Designing a minibinder against a nucleotidyl transferase domain

The site posed a problem of mixed chemistry. A binder had to cover a nonpolar stretch of proline, valine, leucine, isoleucine and phenylalanine, then meet a neighboring helix that presented an arginine and a glutamate close together. Any charge placed to attract one of that pair risked repelling the other.

The target was a polymerase nucleotidyl transferase domain-containing protein from an Aerophobetes bacterium. All structures and outcomes here were computed, so each verdict reflects a model's assessment of the interface and not an experiment.

Target sequence: MKKKNAISKYLTPNELKALDTLVAKINKMWRGAKFKLFGSKVTGRFDEESDIDVLVLLPCKVTREIENRIVDMVFYINLQFGANISALIFSDEEWNNSPVSVLPIHYFIEKEGISL

Starting binder, 72 residues: PSFIEQVLDILDRYGISDEEIEFVRKYLSQYDILDVVFDPNTKIIDVPLKDGNTARIRIVGKFVYVKLFDDN

Folding the sequences together gives this model.
Amino acid sequence: MKKKNAISKYLTPNELKALDTLVAKINKMWRGAKFKLFGSKVTGRFDEESDIDVLVLLPCKVTREIENRIVDMVFYINLQFGANISALIFSDEEWNNSPVSVLPIHYFIEKEGISL
Amino acid sequence: PSFIEQVLDILDRYGISDEEIEFVRKYLSQYDILDVVFDPNTKIIDVPLKDGNTARIRIVGKFVYVKLFDDN
Repeated sequence: MKKKNAISKYLTPNELKALDTLVAKINKMWRGAKFKLFGSKVTGRFDEESDIDVLVLLPCKVTREIENRIVDMVFYINLQFGANISALIFSDEEWNNSPVSVLPIHYFIEKEGISL
Repeated sequence: PSFIEQVLDILDRYGISDEEIEFVRKYLSQYDILDVVFDPNTKIIDVPLKDGNTARIRIVGKFVYVKLFDDN
């Protein structure tokens, strides 16, 4: 992760390990993936049980099978580390050109998300 | 309740705003829905459609998103 120091104040060391593991696994399978941290962890109003919300932007079309595979990766990483990562998965094209682009979550992530 | 109402009831339970719930209602209204499958562990609602696509609604915190998958 390129901005590890920028997010270290929002995450425990264990949460950072979990997130780093997820990013590494996804980058190995889909080169050029982009990641943004968002949600309550970034706003600074969180407790220890707040989810780690991450946007994953893939450089390819995201089939339901691909999304399910990443959701499974997140599940096993959460189990391994005792973390609460939630991943939102889109292609670059879908993120900017689909119904999500007019929803509040898109505005929130683009305004306040931290690139990883 | 109708399939659309089942989806909207789930969203209401998770505190999704009326504005986003109305967006999802309008979005789903353009399709013939075959089923509603909700997994509370992932907060994913899969809505298989007559045209062979699946509309997926995900709940992330207090927000919702919708996207369409071609399952054919």

In the starting model, the binder's second helix lay against target Pro99, Val102, Leu103 and Pro104. Its third and fourth strands reached from target Ile105 and Phe108, across Leu88 and Phe90, to the charged pair, Arg64 and Glu67. Each design was made from, and compared with, the parent sequence, meaning the best one found up to that point.

Design 1. The binder received three mutations: phenylalanine 23 to leucine, phenylalanine 63 to leucine and valine 64 to glutamate. Phe23 had rested on target Val102 and Leu103, and Phe63 on target Pro104, Ile105 and Phe108, while Val64 had only grazed target Leu103 and Ile105. Predicted affinity was far lower, and the parent sequence stayed. The model could not place the binder reliably. A carboxylate beside nonpolar side chains is costly to strip of water, making Glu64 a plausible cause, although its effect was not isolated.

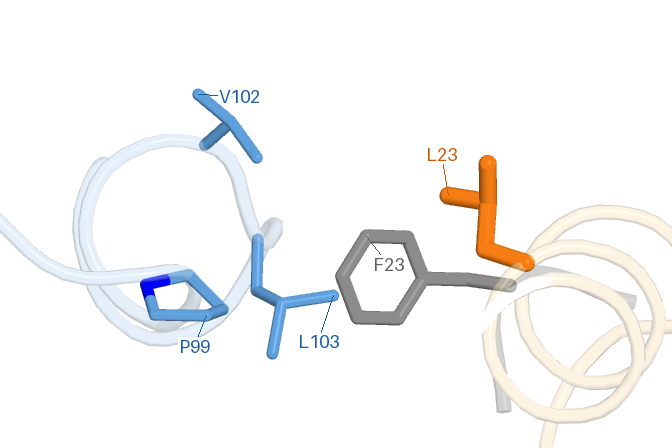
Binder phenylalanine 23 to leucine, overlaid on the parent's pose near target Pro99, Val102 and Leu103, with the old side chain gray, the new one orange and target residues blue. In every panel, a dashed line is a polar contact in that particular model; some don't hold up in repeat predictions, and the text doesn't count them.

Design 2. Binder arginine 56 to glutamate was paired with phenylalanine 63 to glutamate. Arg56 had formed a salt bridge with target Glu67 and a hydrogen bond with Asn68, while lying against the like-charged Arg64. Phe63 had covered the patch around target Ile105. The design came out behind in the prediction and was dropped. No dependable pose emerged, but Glu63 would have brought charge to a nonpolar patch, and Glu56 might have traded repulsion from target Arg64 for repulsion from Glu67.

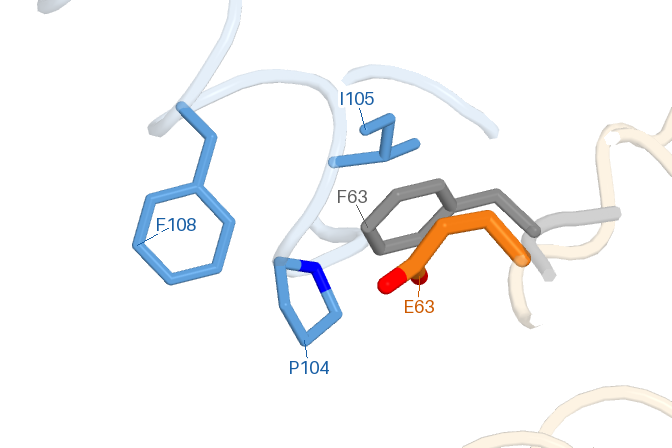
Binder phenylalanine 63 to glutamate, with target Pro104, Ile105 and Phe108.

Design 3. The mutations were lysine 67 to methionine and phenylalanine 69 to glutamate. Binder Lys67 had made salt bridges with target Glu67 and Glu94, hydrogen-bonded to the backbone of Ile89 and lain against Phe90. Binder Phe69 had covered target Thr63, Arg64 and Glu67. By the model, this design was much less likely to bind, and neither mutation was kept. Its placement was uncertain. Methionine cannot supply lysine's charged amine, and Glu69 would have put an acid near target Glu67, so either could have done the damage.

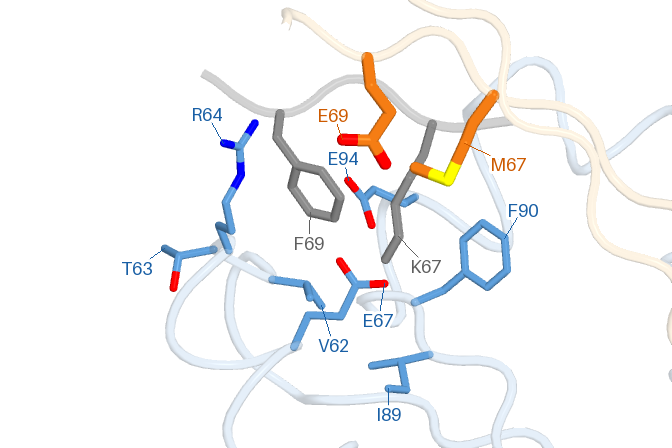
Binder lysine 67 to methionine and phenylalanine 69 to glutamate, with target Thr63, Arg64, Glu67, Ile89, Phe90 and Glu94.

Design 4. Lysine 67 to tyrosine came with aspartate 71 to threonine. Binder Lys67 had paired with target Glu67 and Glu94, and binder Asp71 with target Arg64. The modelled interaction got much weaker, leaving the parent sequence in place. Again there was no trustworthy pose. Both replacements were neutral, which suggested that giving up salt bridges to both members of the target's charged pair was expensive.

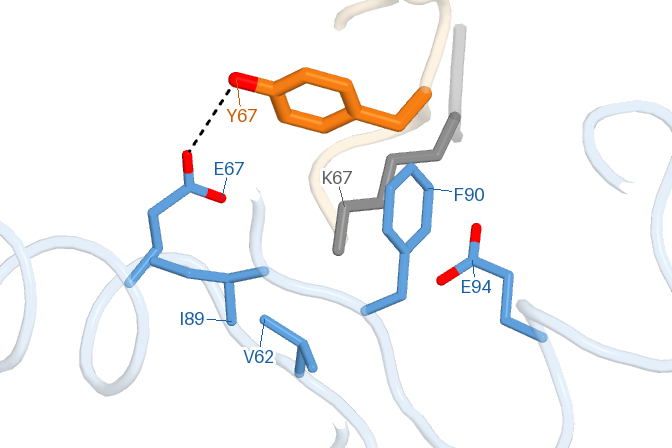
Binder lysine 67 to tyrosine, with target Glu67, Ile89, Phe90 and Glu94.

Design 5. This design combined phenylalanine 63 to leucine with tyrosine 65 to leucine. Binder Phe63 had touched target Pro104, Ile105 and Phe108, and Tyr65 had lain on target Leu88 and Phe90 while hydrogen-bonding to Glu67. It was far superior by the score and became the parent sequence. Leu63 kept Ile105 and Phe108, and Leu65 kept Leu88 and Phe90 and added Ile105. Binder Arg58 gained contacts with target Ser86 and Leu88, while Arg56 lost its bond to Asn68. Smaller side chains may have let the strand settle better against the target. Leu63 had also been in design 1, which pointed suspicion there toward the other mutations.

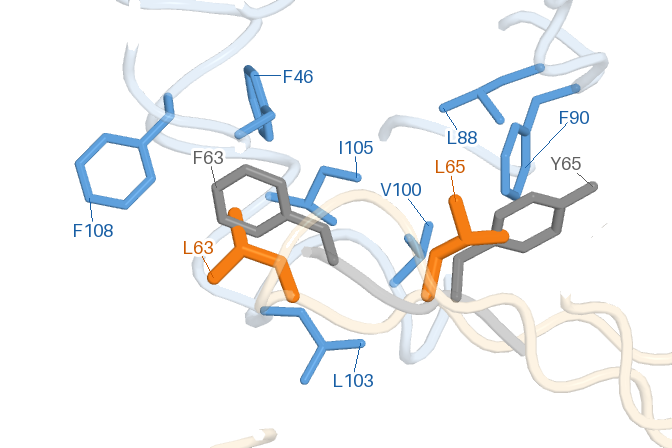
Binder tyrosine 65 to leucine and phenylalanine 63 to leucine, with target Leu88, Phe90, Ile105 and Phe108.

Design 6. The binder's mutations were isoleucine 44 to threonine, valine 64 to methionine and leucine 65 to tyrosine. Ile44 had made no lasting contact, Val64 had brushed target Leu103 and Ile105, and Leu65 had touched target Leu88, Phe90 and Ile105. Predicted affinity was higher, and all three were carried forward. Met64 now packed against Leu103, Tyr65 retained the leucine's partners, and Thr44 stayed clear of the target. Binder Arg58 lost its contacts with target Leu88 and the Ala87 backbone. Methionine's longer reach was a plausible source of the gain. Tyrosine's return suggested that Leu65 had not been essential to design 5.

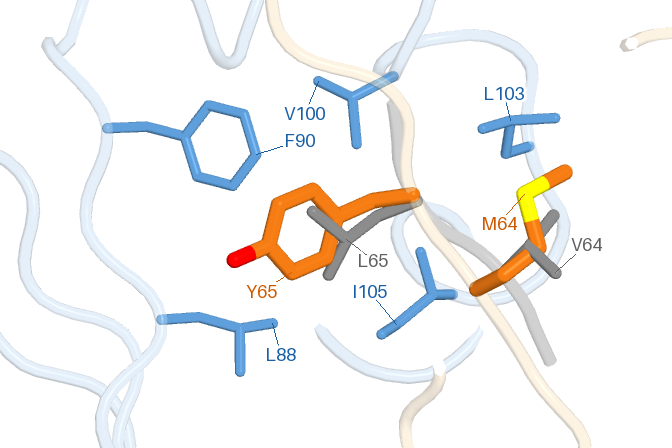
Binder leucine 65 to tyrosine and valine 64 to methionine, with target Leu88, Phe90, Leu103 and Ile105.

Design 7. Tyrosine 27 to phenylalanine was tested with threonine 54 to serine. Binder Tyr27 had rested on target Pro99, and Thr54 had been just within reach of target Arg64. The design was inferior by the score and was set aside. Phe27 still met Pro99, Ser54 hydrogen-bonded to Arg64, and binder Arg58 regained its bond to the target Ala87 backbone. These contacts did not explain the decline.

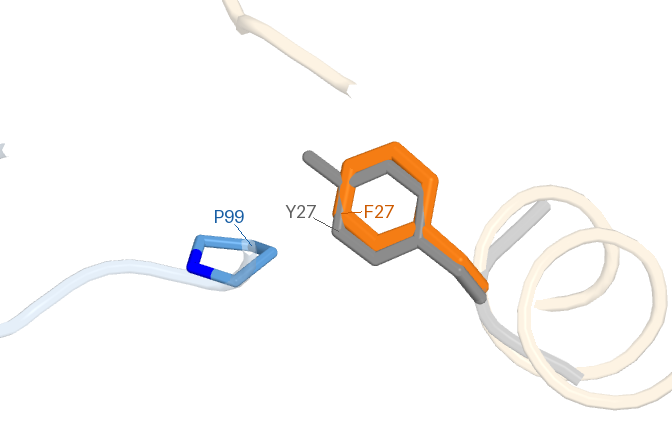
Binder tyrosine 27 to phenylalanine, with target Pro99.

Design 8. Here the mutations were valine 66 to arginine and phenylalanine 69 to arginine. Binder Val66 had lightly touched target Phe90, Val100 and Leu103, and Phe69 had lain over target Thr63, Arg64 and Glu67. The design fell far behind in the prediction and was discarded. The model found no convincing arrangement. Arg66 would have brought a long, charged side chain into nonpolar surroundings, and Arg69 would have faced target Arg64.

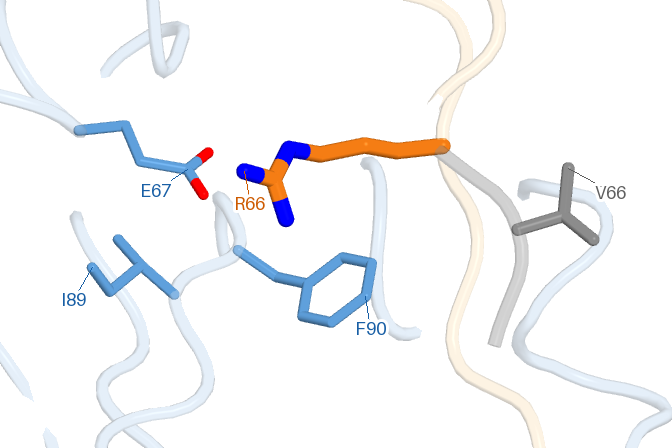
Binder valine 66 to arginine, overlaid on the parent's pose, with target Glu67, Ile89 and Phe90.

Design 9. Leucine 63 to phenylalanine accompanied methionine 64 to leucine. In the parent sequence, binder Leu63 had packed against target Ile105, and Met64 against target Leu103. The modelled interaction got weaker, so neither was retained. Phe63 reached Pro104 and Phe108 as well as Ile105, and Leu64 still met Leu103, but binder Tyr65 lost Ile105. The larger ring may have kept its neighbor from that residue, although a cost from Leu64 could not be excluded.

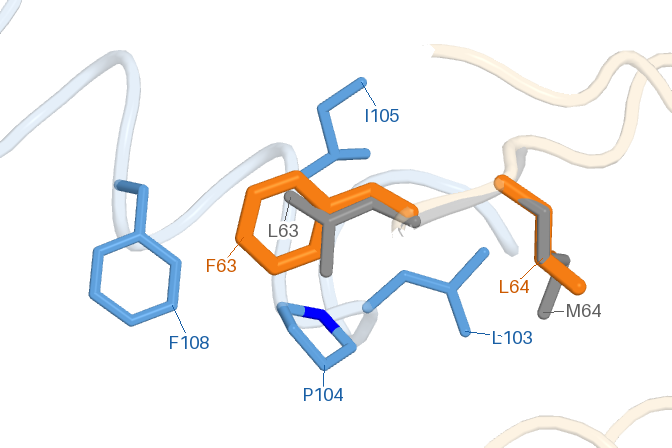
Binder leucine 63 to phenylalanine and methionine 64 to leucine, with target Leu103, Pro104, Ile105 and Phe108.

Design 10. The binder received tyrosine 27 to proline and lysine 62 to arginine. Tyr27, in the second helix, had touched target Pro99, whereas Lys62, in a loop, had no regular partner. The model rated this design much less likely to bind, and the parent sequence stood. Neither new residue held a contact, and the binder shifted. Its Glu20 left target Pro104 and its Phe23 left Pro99 and Val102, while new contacts formed with target Val71, Phe75 and Arg64. Proline lacks the backbone hydrogen that a helix needs and probably disturbed this one.

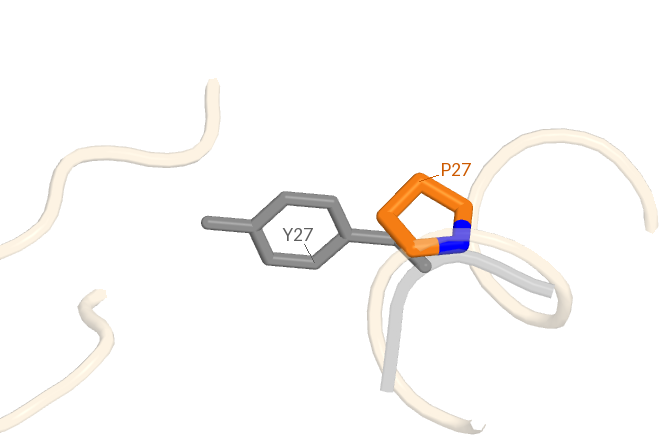
Binder tyrosine 27 to proline, with the old binder overlaid on the new pose and no target residue near enough to draw.

Design 11. Arginine 56 to threonine was combined with lysine 62 to asparagine. Binder Arg56 had bridged to target Glu67 while sitting close to target Arg64, and Lys62 had made no persistent contact. The design came out ahead in the prediction and became the parent sequence. Thr56 only skimmed Arg64, and Asn62 remained free of the target. Relief of the repulsion between arginines may have outweighed the lost salt bridge, particularly as binder Arg58 and Lys67 paired with target Glu67 in this design. Asn62 could also have contributed.

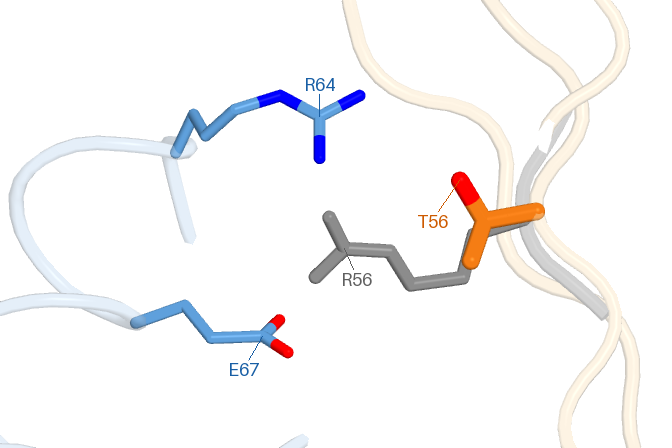
Binder arginine 56 to threonine, with target Arg64 and Glu67.

Design 12. The mutations were phenylalanine 23 to tyrosine and aspartate 46 to glutamine. Binder Phe23 had packed against target Pro99, Val102 and Leu103, while Asp46 had only marginal contact with target Arg64. Predicted affinity was lower, and both were dropped. Tyr23 lost Pro99, Gln46 stayed at the fringe of Arg64, and binder Arg58 gained a bond to the target Ala87 backbone. A hydroxyl may have suited the nonpolar patch poorly, or the acid may have been useful near Arg64.

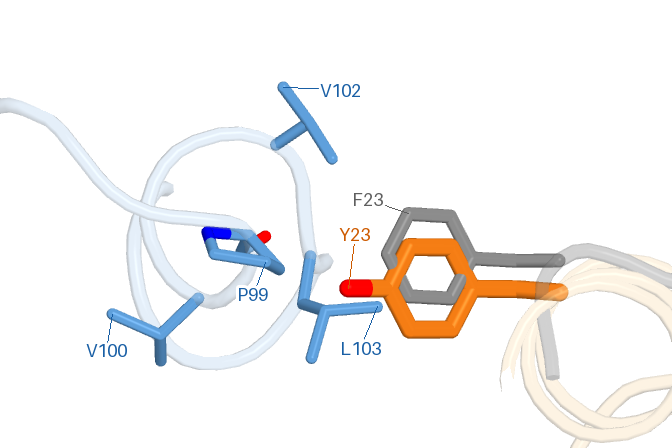
Binder phenylalanine 23 to tyrosine, with target Pro99, Val100, Val102 and Leu103.

Design 13. Tyrosine 27 to valine came with lysine 43 to arginine. Binder Tyr27 had lain on target Pro99, and Lys43 had no consistent partner. By the score the design was inferior, and it was not pursued. Val27 no longer held Pro99, and Arg43 made only glancing contact with target Asp47. Valine was probably too short to stand in for an aromatic ring, whose flat face packs well against proline.

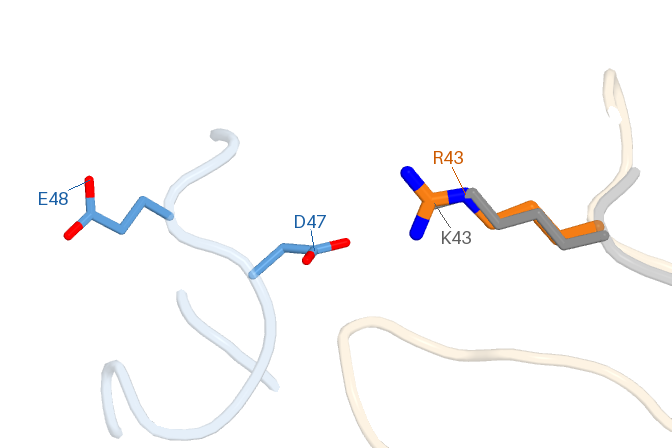
Binder lysine 43 to arginine, with target Asp47 and Glu48.

Design 14. This design joined tyrosine 27 to tryptophan with asparagine 62 to tyrosine. Binder Tyr27 had contacted target Pro99, while Asn62 had stayed off the target. Predicted affinity was essentially unchanged, and the parent sequence was retained. Trp27 kept Pro99 and Tyr62 found no partner. Binder Leu63 gained target Phe108, and Val66 gained target Pro99 and Leu103. A larger ring seemed acceptable at position 27, but the extra packing brought no net benefit.

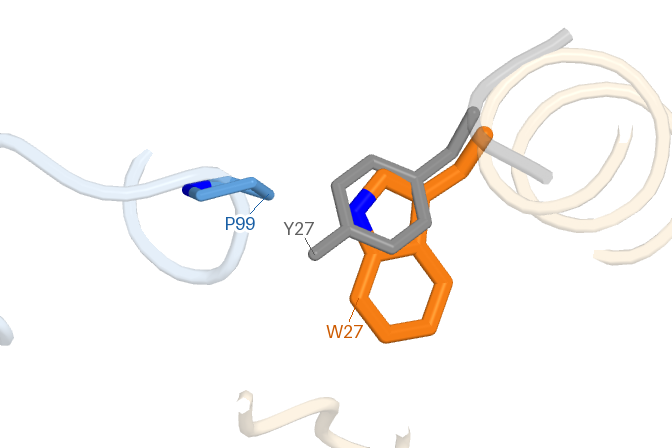
Binder tyrosine 27 to tryptophan, with target Pro99.

Design 15. Threonine 56 to arginine and leucine 63 to phenylalanine restored two of the binder's starting residues. Thr56 had grazed target Arg64, and Leu63 had rested on target Ile105. The modelled interaction got much weaker, and both were rejected. Arg56 recovered its salt bridge to target Glu67 along with its closeness to Arg64, and Phe63 again spanned Pro104, Ile105 and Phe108. The result agreed with designs 5, 9 and 11 in suggesting that the smaller residues fitted better despite touching less, though it did not apportion the loss.

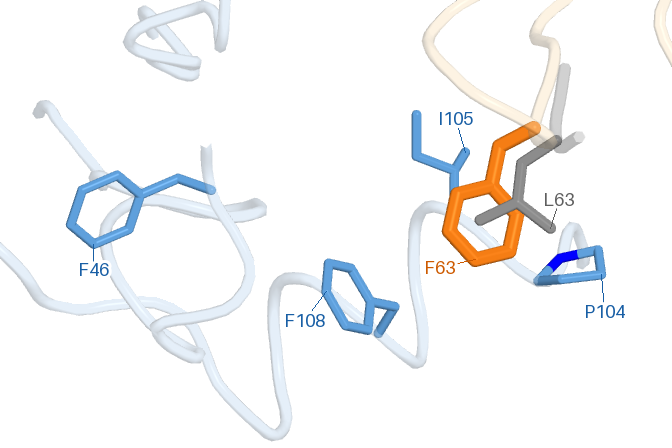
Binder leucine 63 to phenylalanine, with target Phe46, Pro104, Ile105 and Phe108.

Design 16. The binder's mutations were threonine 56 to proline and glycine 61 to arginine. Thr56, in the third strand, had been at the edge of target Arg64, and Gly61, in the following loop, had no stable contact. The design came out far behind in the prediction and was discarded. Pro56 still skimmed Arg64, and Arg61 formed a salt bridge with target Asp53. Binder Thr54, Lys67 and Asp70 gained contacts with target Arg64, Glu94 and Lys61, respectively. These gains did not account for the result. Backbone strain might have, since proline disrupts strand pairing and glycine allows turns that other residues resist.

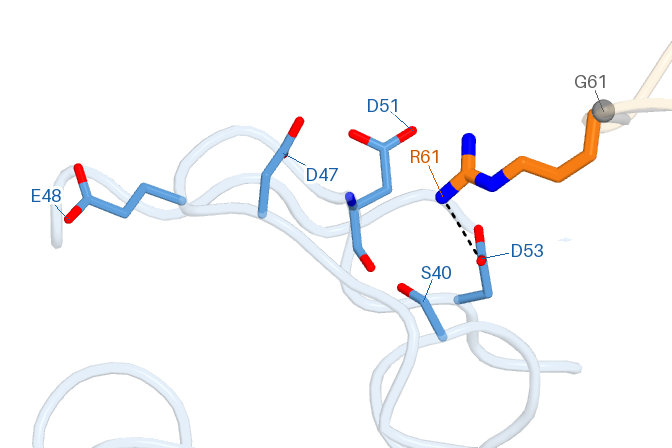
Binder glycine 61 to arginine, with target Ser40, Asp47, Glu48, Asp51 and Asp53.

Design 17. The mutations were phenylalanine 23 to isoleucine, arginine 58 to lysine and phenylalanine 69 to valine. Binder Phe23 had covered target Pro99, Val102 and Leu103, Arg58 had bridged to target Glu67 near Arg64, and Phe69 had lain across target Thr63, Arg64 and Glu67. By the model the design was far less likely to bind, and none was kept. Ile23 lost Pro99, Lys58 held no contact, and Val69 lost Glu67. Binder Glu20, Val60 and Leu63 gained packing with target Leu103, Phe46 and Phe108, respectively. Each replacement probably reached less well than the original, and any of them could have mattered.

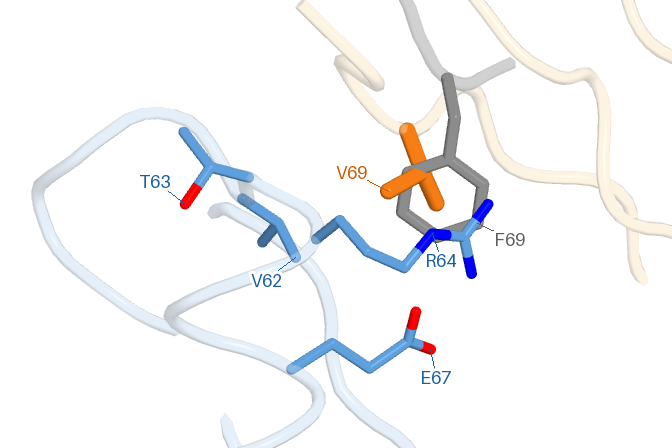
Binder phenylalanine 69 to valine, with target Val62, Thr63, Arg64 and Glu67.

Design 11 was the best overall, with a confidently modelled interface and a predicted affinity far higher than the start's. It carried isoleucine 44 to threonine, arginine 56 to threonine, lysine 62 to asparagine, phenylalanine 63 to leucine and valine 64 to methionine.

Final sequence: PSFIEQVLDILDRYGISDEEIEFVRKYLSQYDILDVVFDPNTKTIDVPLKDGNTATIRIVGNLMYVKLFDDN

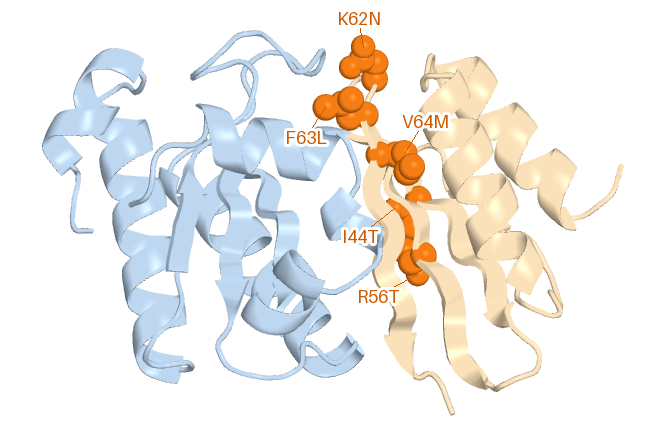
The final complex, with the target pale blue, the binder pale orange and side chains that differ from the start shown as orange spheres.

Because mutations always came in groups, preferences at single positions remained inferences. On the target's nonpolar surface, the predictions favored well-fitted hydrophobic side chains: binder Val60 and Leu63 against Ile105, Met64 against Leu103, and tyrosine or leucine at 65 against Leu88 and Phe90. On the binder's helix, they favored Phe23 over target Pro99, Val102 and Leu103, and tyrosine or tryptophan at 27 over Pro99.

At the charged pair, the predictions favored binder Arg58 and Lys67 for target Glu67, with Lys67 also bonding to the Ile89 backbone, and binder Asp71 for target Arg64. They favored Phe69 lying across both charges, and a small, neutral threonine at 56. They went against designs with charge at binder positions 63, 64, 66 or 69, a return to phenylalanine at 63, proline in the contacting helix or strand, or a replacement for Lys67. Added contacts alone were a poor guide to a stronger predicted interaction.